Scientist: The target is a post-transcriptional regulator from Bacillales.

Target sequence: MQIPFFGLYEKVQLILTNKIEEFHYYGYDSITEQDLWKYCIDKVWRKRDVQNMRLHELTAGIFGATASEVLSYMQIKDFKRNELNLKLSNEELQGLFHPLKE

Starting minibinder: PTLLEEVDRRIAELEAEERAYIEATGEPGSIDEPLDAYLEEVLDAIREQGLGSPPFVNAVIERFLGAMARSAERRARARQ

The two are predicted to dock like this:
């Protein structure tokens, strides 16, 4: 999986790393830099043209993120992915739930 | 002087230049471009030196975001 807006990601990577270390210090060890970056793109900057954002705007968005907001975003995203996975499993299991005549 | 003291001094210089521009022209100024350039320079220096504890990096970020907020406030007042 490629990192979206990689050039911008590189410019702010120190800020992302610092924020993630802060999250880990408070016990939120599961949040990764890519989780935080995707959260910013999908939620914080949902209505922005991210490619054209200035460095200070990117910095403000990342600095203002909280672990609870990122976790909420990750939980919603995980729920939607699990719902899709359950639908795919149910389609596969339909064949298994049909009586086997053998 | 410490890096934070240097950041404080440099930001104050940029803010003084912005105020001088507003006083000389009557037009709203913007500190965004020079602050972005300086922020990038500071972040690059921290990365190259392997420095950057979370409290230190937070202190740097707070200074830049504070300067941006003050500049936005000055622009709002200049438009009145």
């Amino acid at each position: 999986m490629q990192i979206p807006f990689f050039g911008l990601y590189e410019k702010v990577q120190l800020i992302l790393t610092n924020k993630i270390e802060e999250f880990h210090y408070y016990g939120y060890d599961s949040i990764t830099e890519q989780d935080l970056w995707k959260y910013c793109i999908d939620k914080v900057w949902r209505k922005r043209d991210v490619q054209n954002m200035r460095l200070h705007e990117l910095t403000a968005g990342i600095f203002g993120a909280t672990a609870s907001e990122v976790l909420s975003y990750m939980q919603i995203k995980d729920f939607k992915r699990n719902e899709l996975n359950l639908k795919l499993s149910n389609e596969e299991l339909q064949g298994l739930f049909h009586p086997l005549k053998e | 002087p410490t890096l934070l003291e240097e950041v404080d001094r440099r930001i104050a210089e940029l803010e003084a230049e912005e105020r001088a521009y507003i006083e000389a022209t009557g037009e709203p100024g913007s500190i965004d471009e020079p602050l972005d350039a300086y922020l990038e320079e500071v972040l690059d220096a921290i990365r190259e030196q392997g420095l950057g504890s979370p409290p230190f990096v937070n202190a740097v970020i707070e200074r830049f975001l504070g300067a941006m907020a003050r500049s936005a406030e000055r622009r709002a007042r200049a438009r009145q």

All structures and binding effects here are computed predictions, not experimental measurements.

What does L to I at position 65, in the binder's third helix, do?

Colleague: It scores below the starting design. Leucine reaches the target's A60 and F63, whereas isoleucine keeps only A60, although binder D32 gains contact with target R54. Branching nearer the backbone probably leaves the side chain short of the aromatic ring.

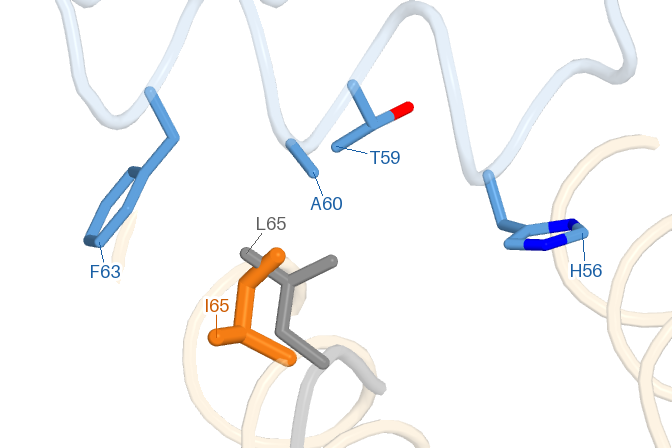
L to I at position 65, with the old side chain gray, the new one orange, and target H56, T59, A60 and F63 blue. Only one of the repeated predictions is pictured each time, with dashes for its possible hydrogen bonds; only those that persist from model to model count as bonds in the text.

Scientist: And D to L at position 36, in the second helix?

Colleague: That is expected to reduce affinity sharply. Aspartate forms a salt bridge with target R54, rests against L55 and H56, and hydrogen-bonds to the backbone and side chain of H56. Leucine offers neither charge nor hydrogen bonding, and the binder can no longer be placed reliably.

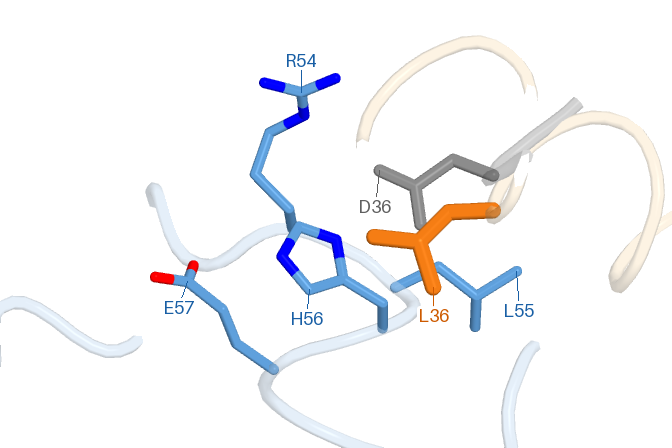
D to L at position 36, laid onto the earlier design's pose, near target R54, L55, H56 and E57.

Scientist: What about D to Y there?

Colleague: It scores far below the start, again with an uncertain binding arrangement. A bulky, neutral ring presumably cannot stand in for a compact carboxylate.

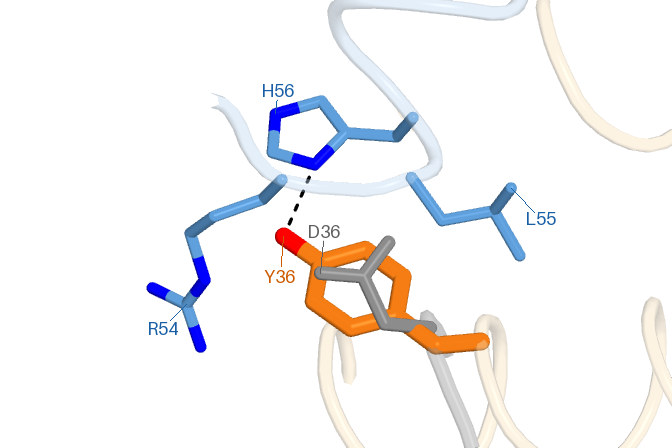
D to Y at position 36, with target R54, L55 and H56.

Scientist: And D to S at the same position?

Colleague: Expected affinity falls, though less steeply. Serine's small hydroxyl preserves the hydrogen bonds to target H56 but meets R54 without a salt bridge. Elsewhere, binder E40 pairs with target K11, while binder L43 loses target L14, binder V57 loses target N18, and binder N58 stops hydrogen-bonding to that asparagine.

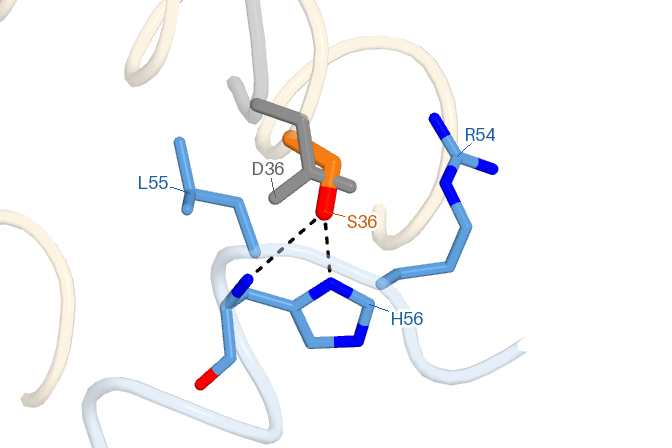
D to S at position 36, with target R54, L55 and H56.

Scientist: How does N to T at position 58, in the third helix, fare?

Colleague: It scores about level with the start, so asparagine stays. Threonine, also small and polar, maintains the hydrogen bond to target N18 and the contact with F63.

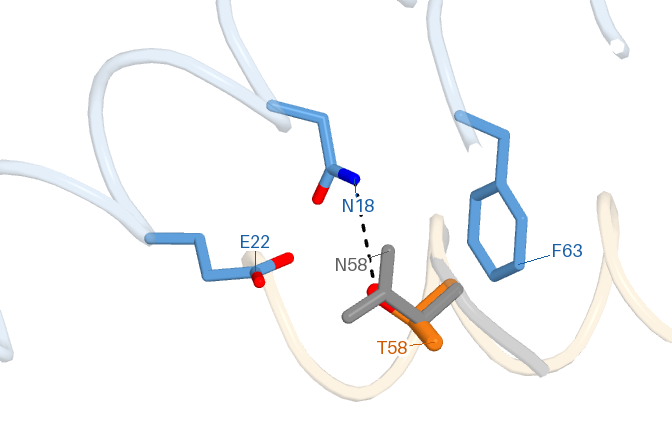
N to T at position 58, beside target N18, E22 and F63.

Scientist: What happens with I to R at position 61, a turn further along?

Colleague: A large loss of affinity is expected. Isoleucine sits among the target's I15, T59 and F63, and with arginine no dependable complex emerges. Burying a long, charged side chain in that largely nonpolar patch is probably costly.

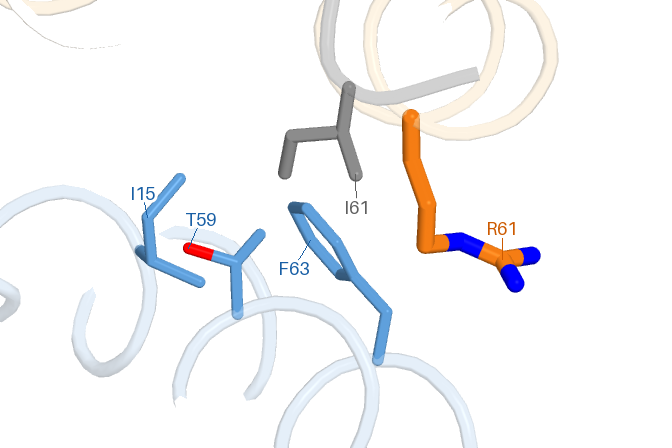
I to R at position 61, among target I15, T59 and F63.

Scientist: And G to A at position 52, in a binder loop?

Colleague: This scores above the start and becomes the working design. Glycine has no consistent partner, while alanine just grazes target L14 and E21. The methyl group may add a little packing or make the loop less flexible.

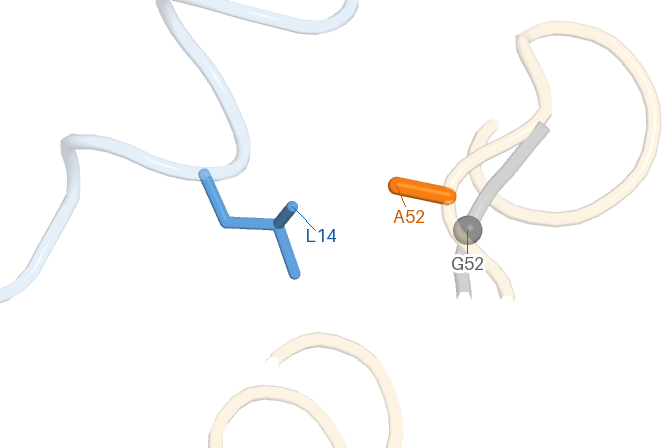
G to A at position 52, near target L14.

Scientist: What of R to P at position 47, in the second helix?

Colleague: It is expected to enhance affinity and joins A52 in the working design. Both residues only brush target L14, so the contacts don't explain the gain. Proline restricts the backbone and might shape the approach to the loop.

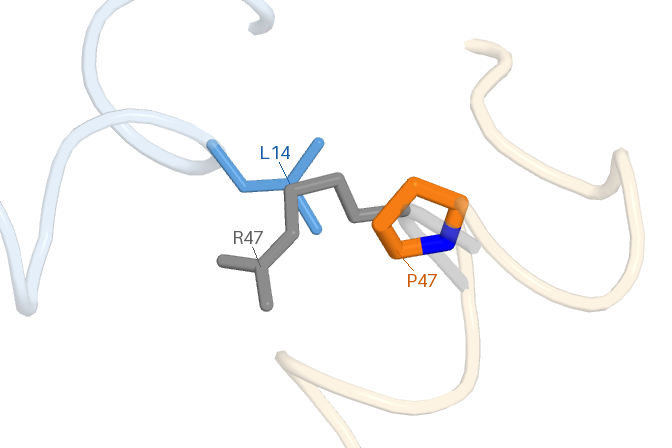
R to P at position 47, near target L14.

Scientist: How about L to F at position 43, in that same helix?

Colleague: Predicted affinity hardly moves, and leucine stays. Phenylalanine keeps the contacts with target L14 and I15 and adds L55, while binder L39 gains target H56. This hydrophobic patch seems to accept extra bulk without rewarding it.

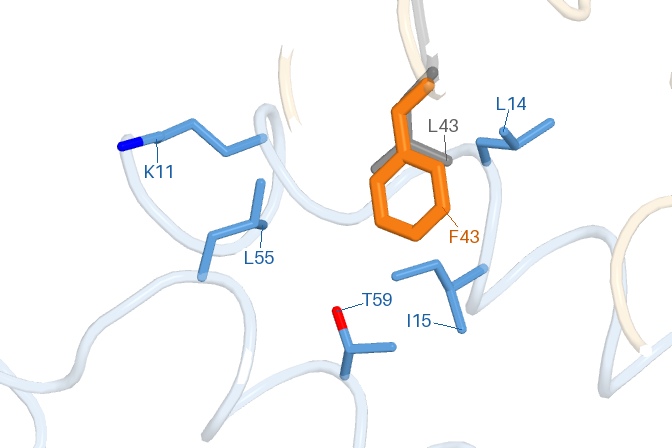
L to F at position 43, with target K11, L14, I15, L55 and T59.

Scientist: What does the trial of N to F at position 58 show?

Colleague: It scores far below the working design. The ring still meets target F63 but cannot hydrogen-bond to N18, and binder E62 loses target F63. New contacts elsewhere, including a backbone hydrogen bond from binder P54 to target N18, don't compensate. Since threonine is tolerated, this position probably needs a small polar group.

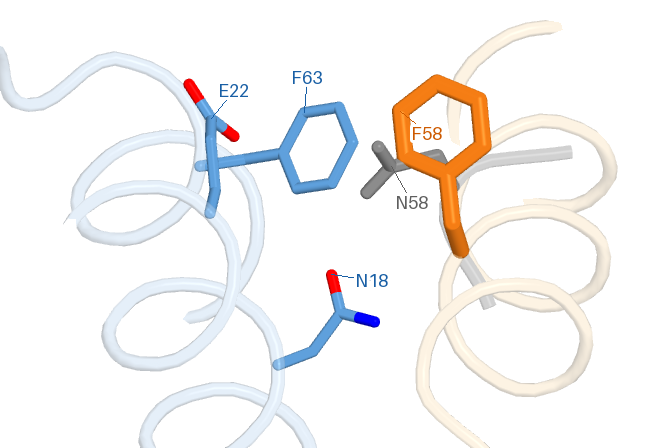
N to F at position 58, beside target N18, E22 and F63.

Scientist: And P to F at position 54, early in the binder's third helix?

Colleague: The two score about alike, so proline remains. It lies against target N18 and E21, whereas phenylalanine meets E21, E22 and Y25, apparently an even trade.

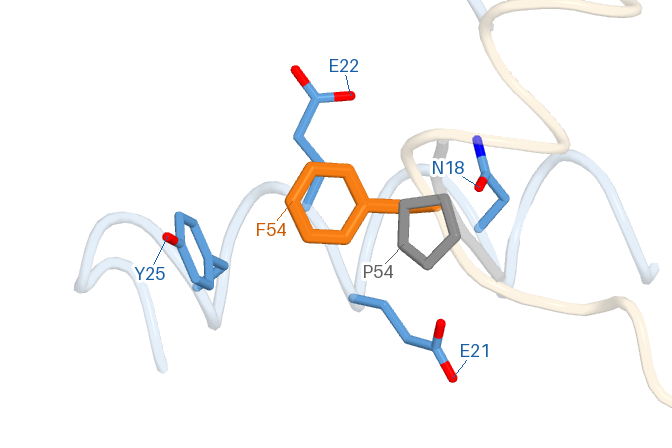
P to F at position 54, with target N18, E21, E22 and Y25.

Scientist: Further along that helix, what about M to V at position 68?

Colleague: That scores above the working design and is carried forward. Valine touches target H56 as methionine does, and binder D32 gains contact with target R54. A shorter, less flexible side chain may be easier to accommodate, though the contacts don't settle the cause.

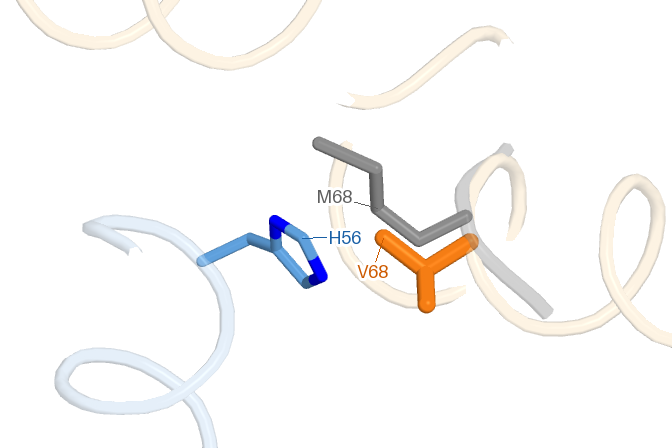
M to V at position 68, against target H56.

Scientist: What comes of E to L at position 62, also in the third helix?

Colleague: Expected affinity is essentially unchanged, and glutamate stays. Either side chain leans on target F63, suggesting that the charge matters little here.

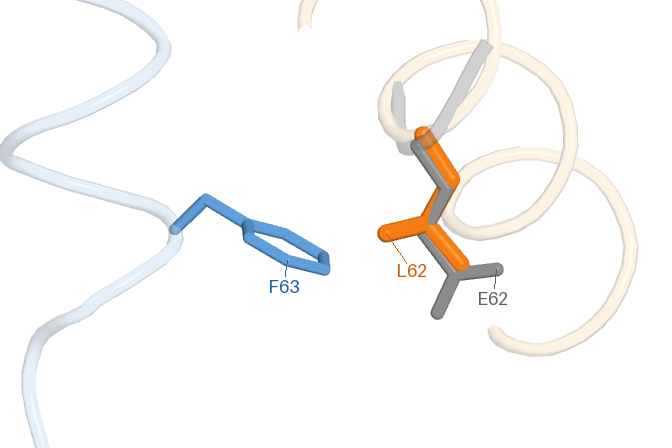
E to L at position 62, against target F63.

Scientist: How does D to N at position 36 compare?

Colleague: It scores far below the working design. Asparagine retains the contacts with target L55 and H56, hydrogen bonds included, but loses the salt bridge to R54. Binder P47 settles against target L14, and binder N58 loses a hydrogen bond it now has with target E22. With the shape so similar, the missing charge is the likeliest cause.

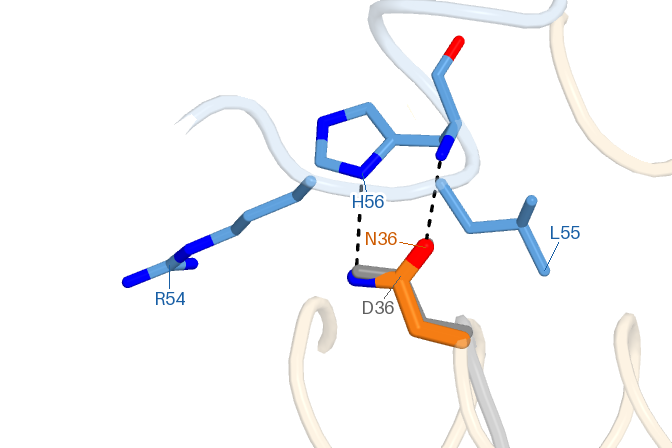
D to N at position 36, with target R54, L55 and H56.

Scientist: And D to Q at that position?

Colleague: This substitution is expected to reduce affinity greatly. The longer, neutral amide touches target R54 and L55 and hydrogen-bonds to the L55 backbone, giving up the salt bridge and the bonds to H56. Binder D32 bonds to target H56 instead, and binder E40 pairs with target K11, without making up the loss.

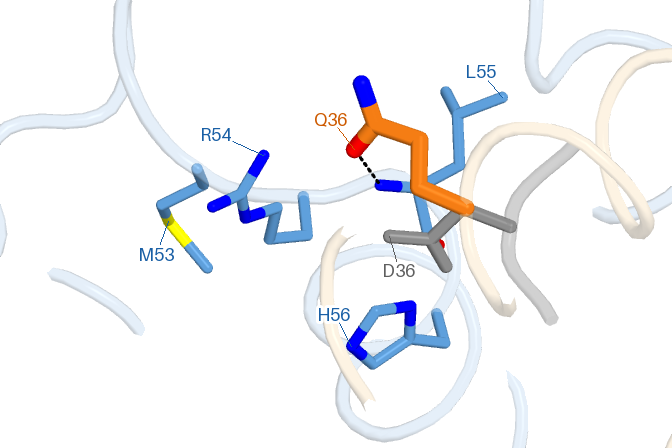
D to Q at position 36, with target M53, R54, L55 and H56.

Scientist: What about E to P at position 33, early in the second helix?

Colleague: It scores on a par with the working design and isn't kept. Both residues only skim target R54, so this glutamate seems to contribute little.

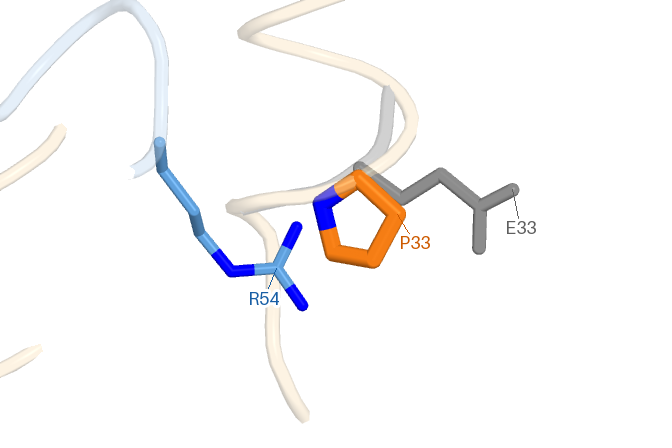
E to P at position 33, near target R54.

Scientist: And E to P at position 62?

Colleague: Little change in affinity is expected, so glutamate remains. Proline keeps the contact with target F63. It usually strains a helix, and the contacts don't show why it is tolerated here.

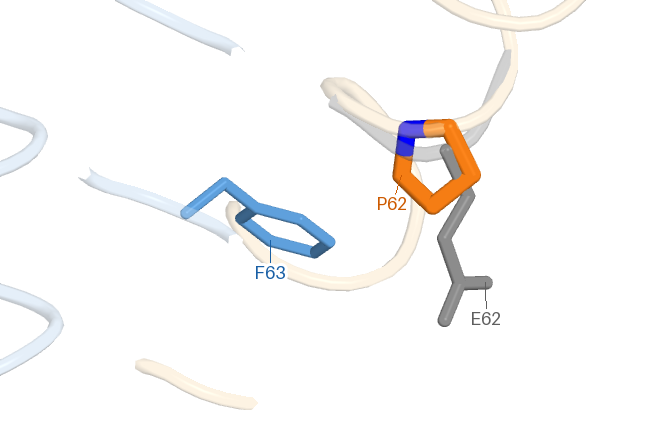
E to P at position 62, against target F63.

Scientist: What does D to L at position 36 do in the current working design?

Colleague: It scores far below that design, again without a trustworthy placement on the target. The accumulated substitutions apparently cannot replace aspartate's polar links to target R54 and H56.

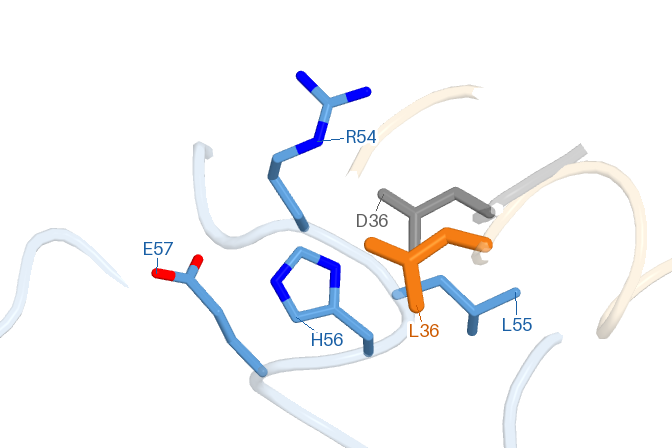
D to L at position 36, overlaid on the earlier design's pose, near target R54, L55, H56 and E57.

Scientist: And V to A at position 68?

Colleague: Predicted affinity holds about steady, and valine stays. Alanine still touches target H56, and binder L65 gains target H56 and T59, perhaps making up for the lost bulk.

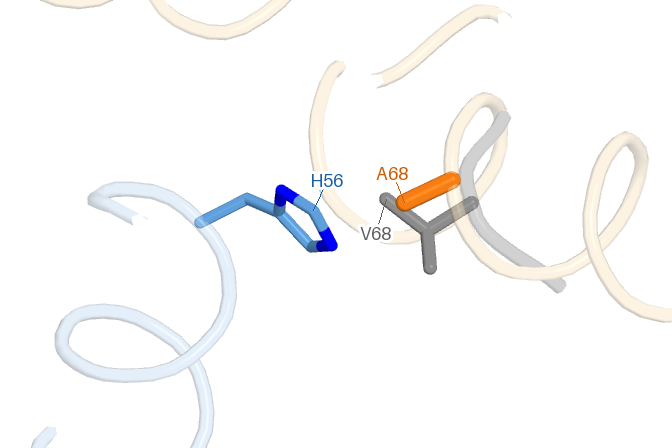
V to A at position 68, against target H56.

Scientist: Which design comes out best overall?

Colleague: The one combining G to A at position 52, R to P at position 47 and M to V at position 68. It scores far above the start, and its interface is predicted with confidence.

Its sequence is: PTLLEEVDRRIAELEAEERAYIEATGEPGSIDEPLDAYLEEVLDAIPEQGLASPPFVNAVIERFLGAVARSAERRARARQ

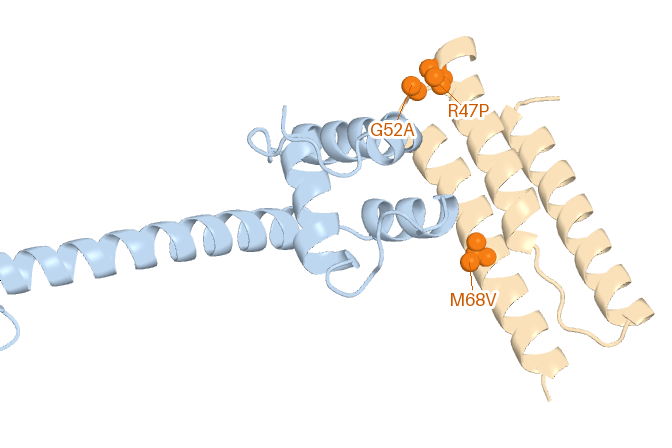
The final complex, with the target pale blue, the binder pale orange, and side chains that differ from the start as orange spheres.

Scientist: So what does this target want from a binder?

Colleague: The predictions favor aspartate at binder position 36, pairing with target R54 and hydrogen-bonding to H56, and a small polar residue at 58 for target N18. Nonpolar side chains supply the packing: binder I61 against target I15, T59 and F63; binder L65 against target A60 and F63; and binder L39, L43 and I46 against target L55, I15 and L14, respectively.

Around that core, they favor proline at binder position 47, alanine at 52 and a small nonpolar residue at 68, while 33, 43, 54 and 62 tolerate the substitutions tried. They argue against removing the charge at 36, or placing a bulky ring at 58, arginine at 61 or isoleucine at 65.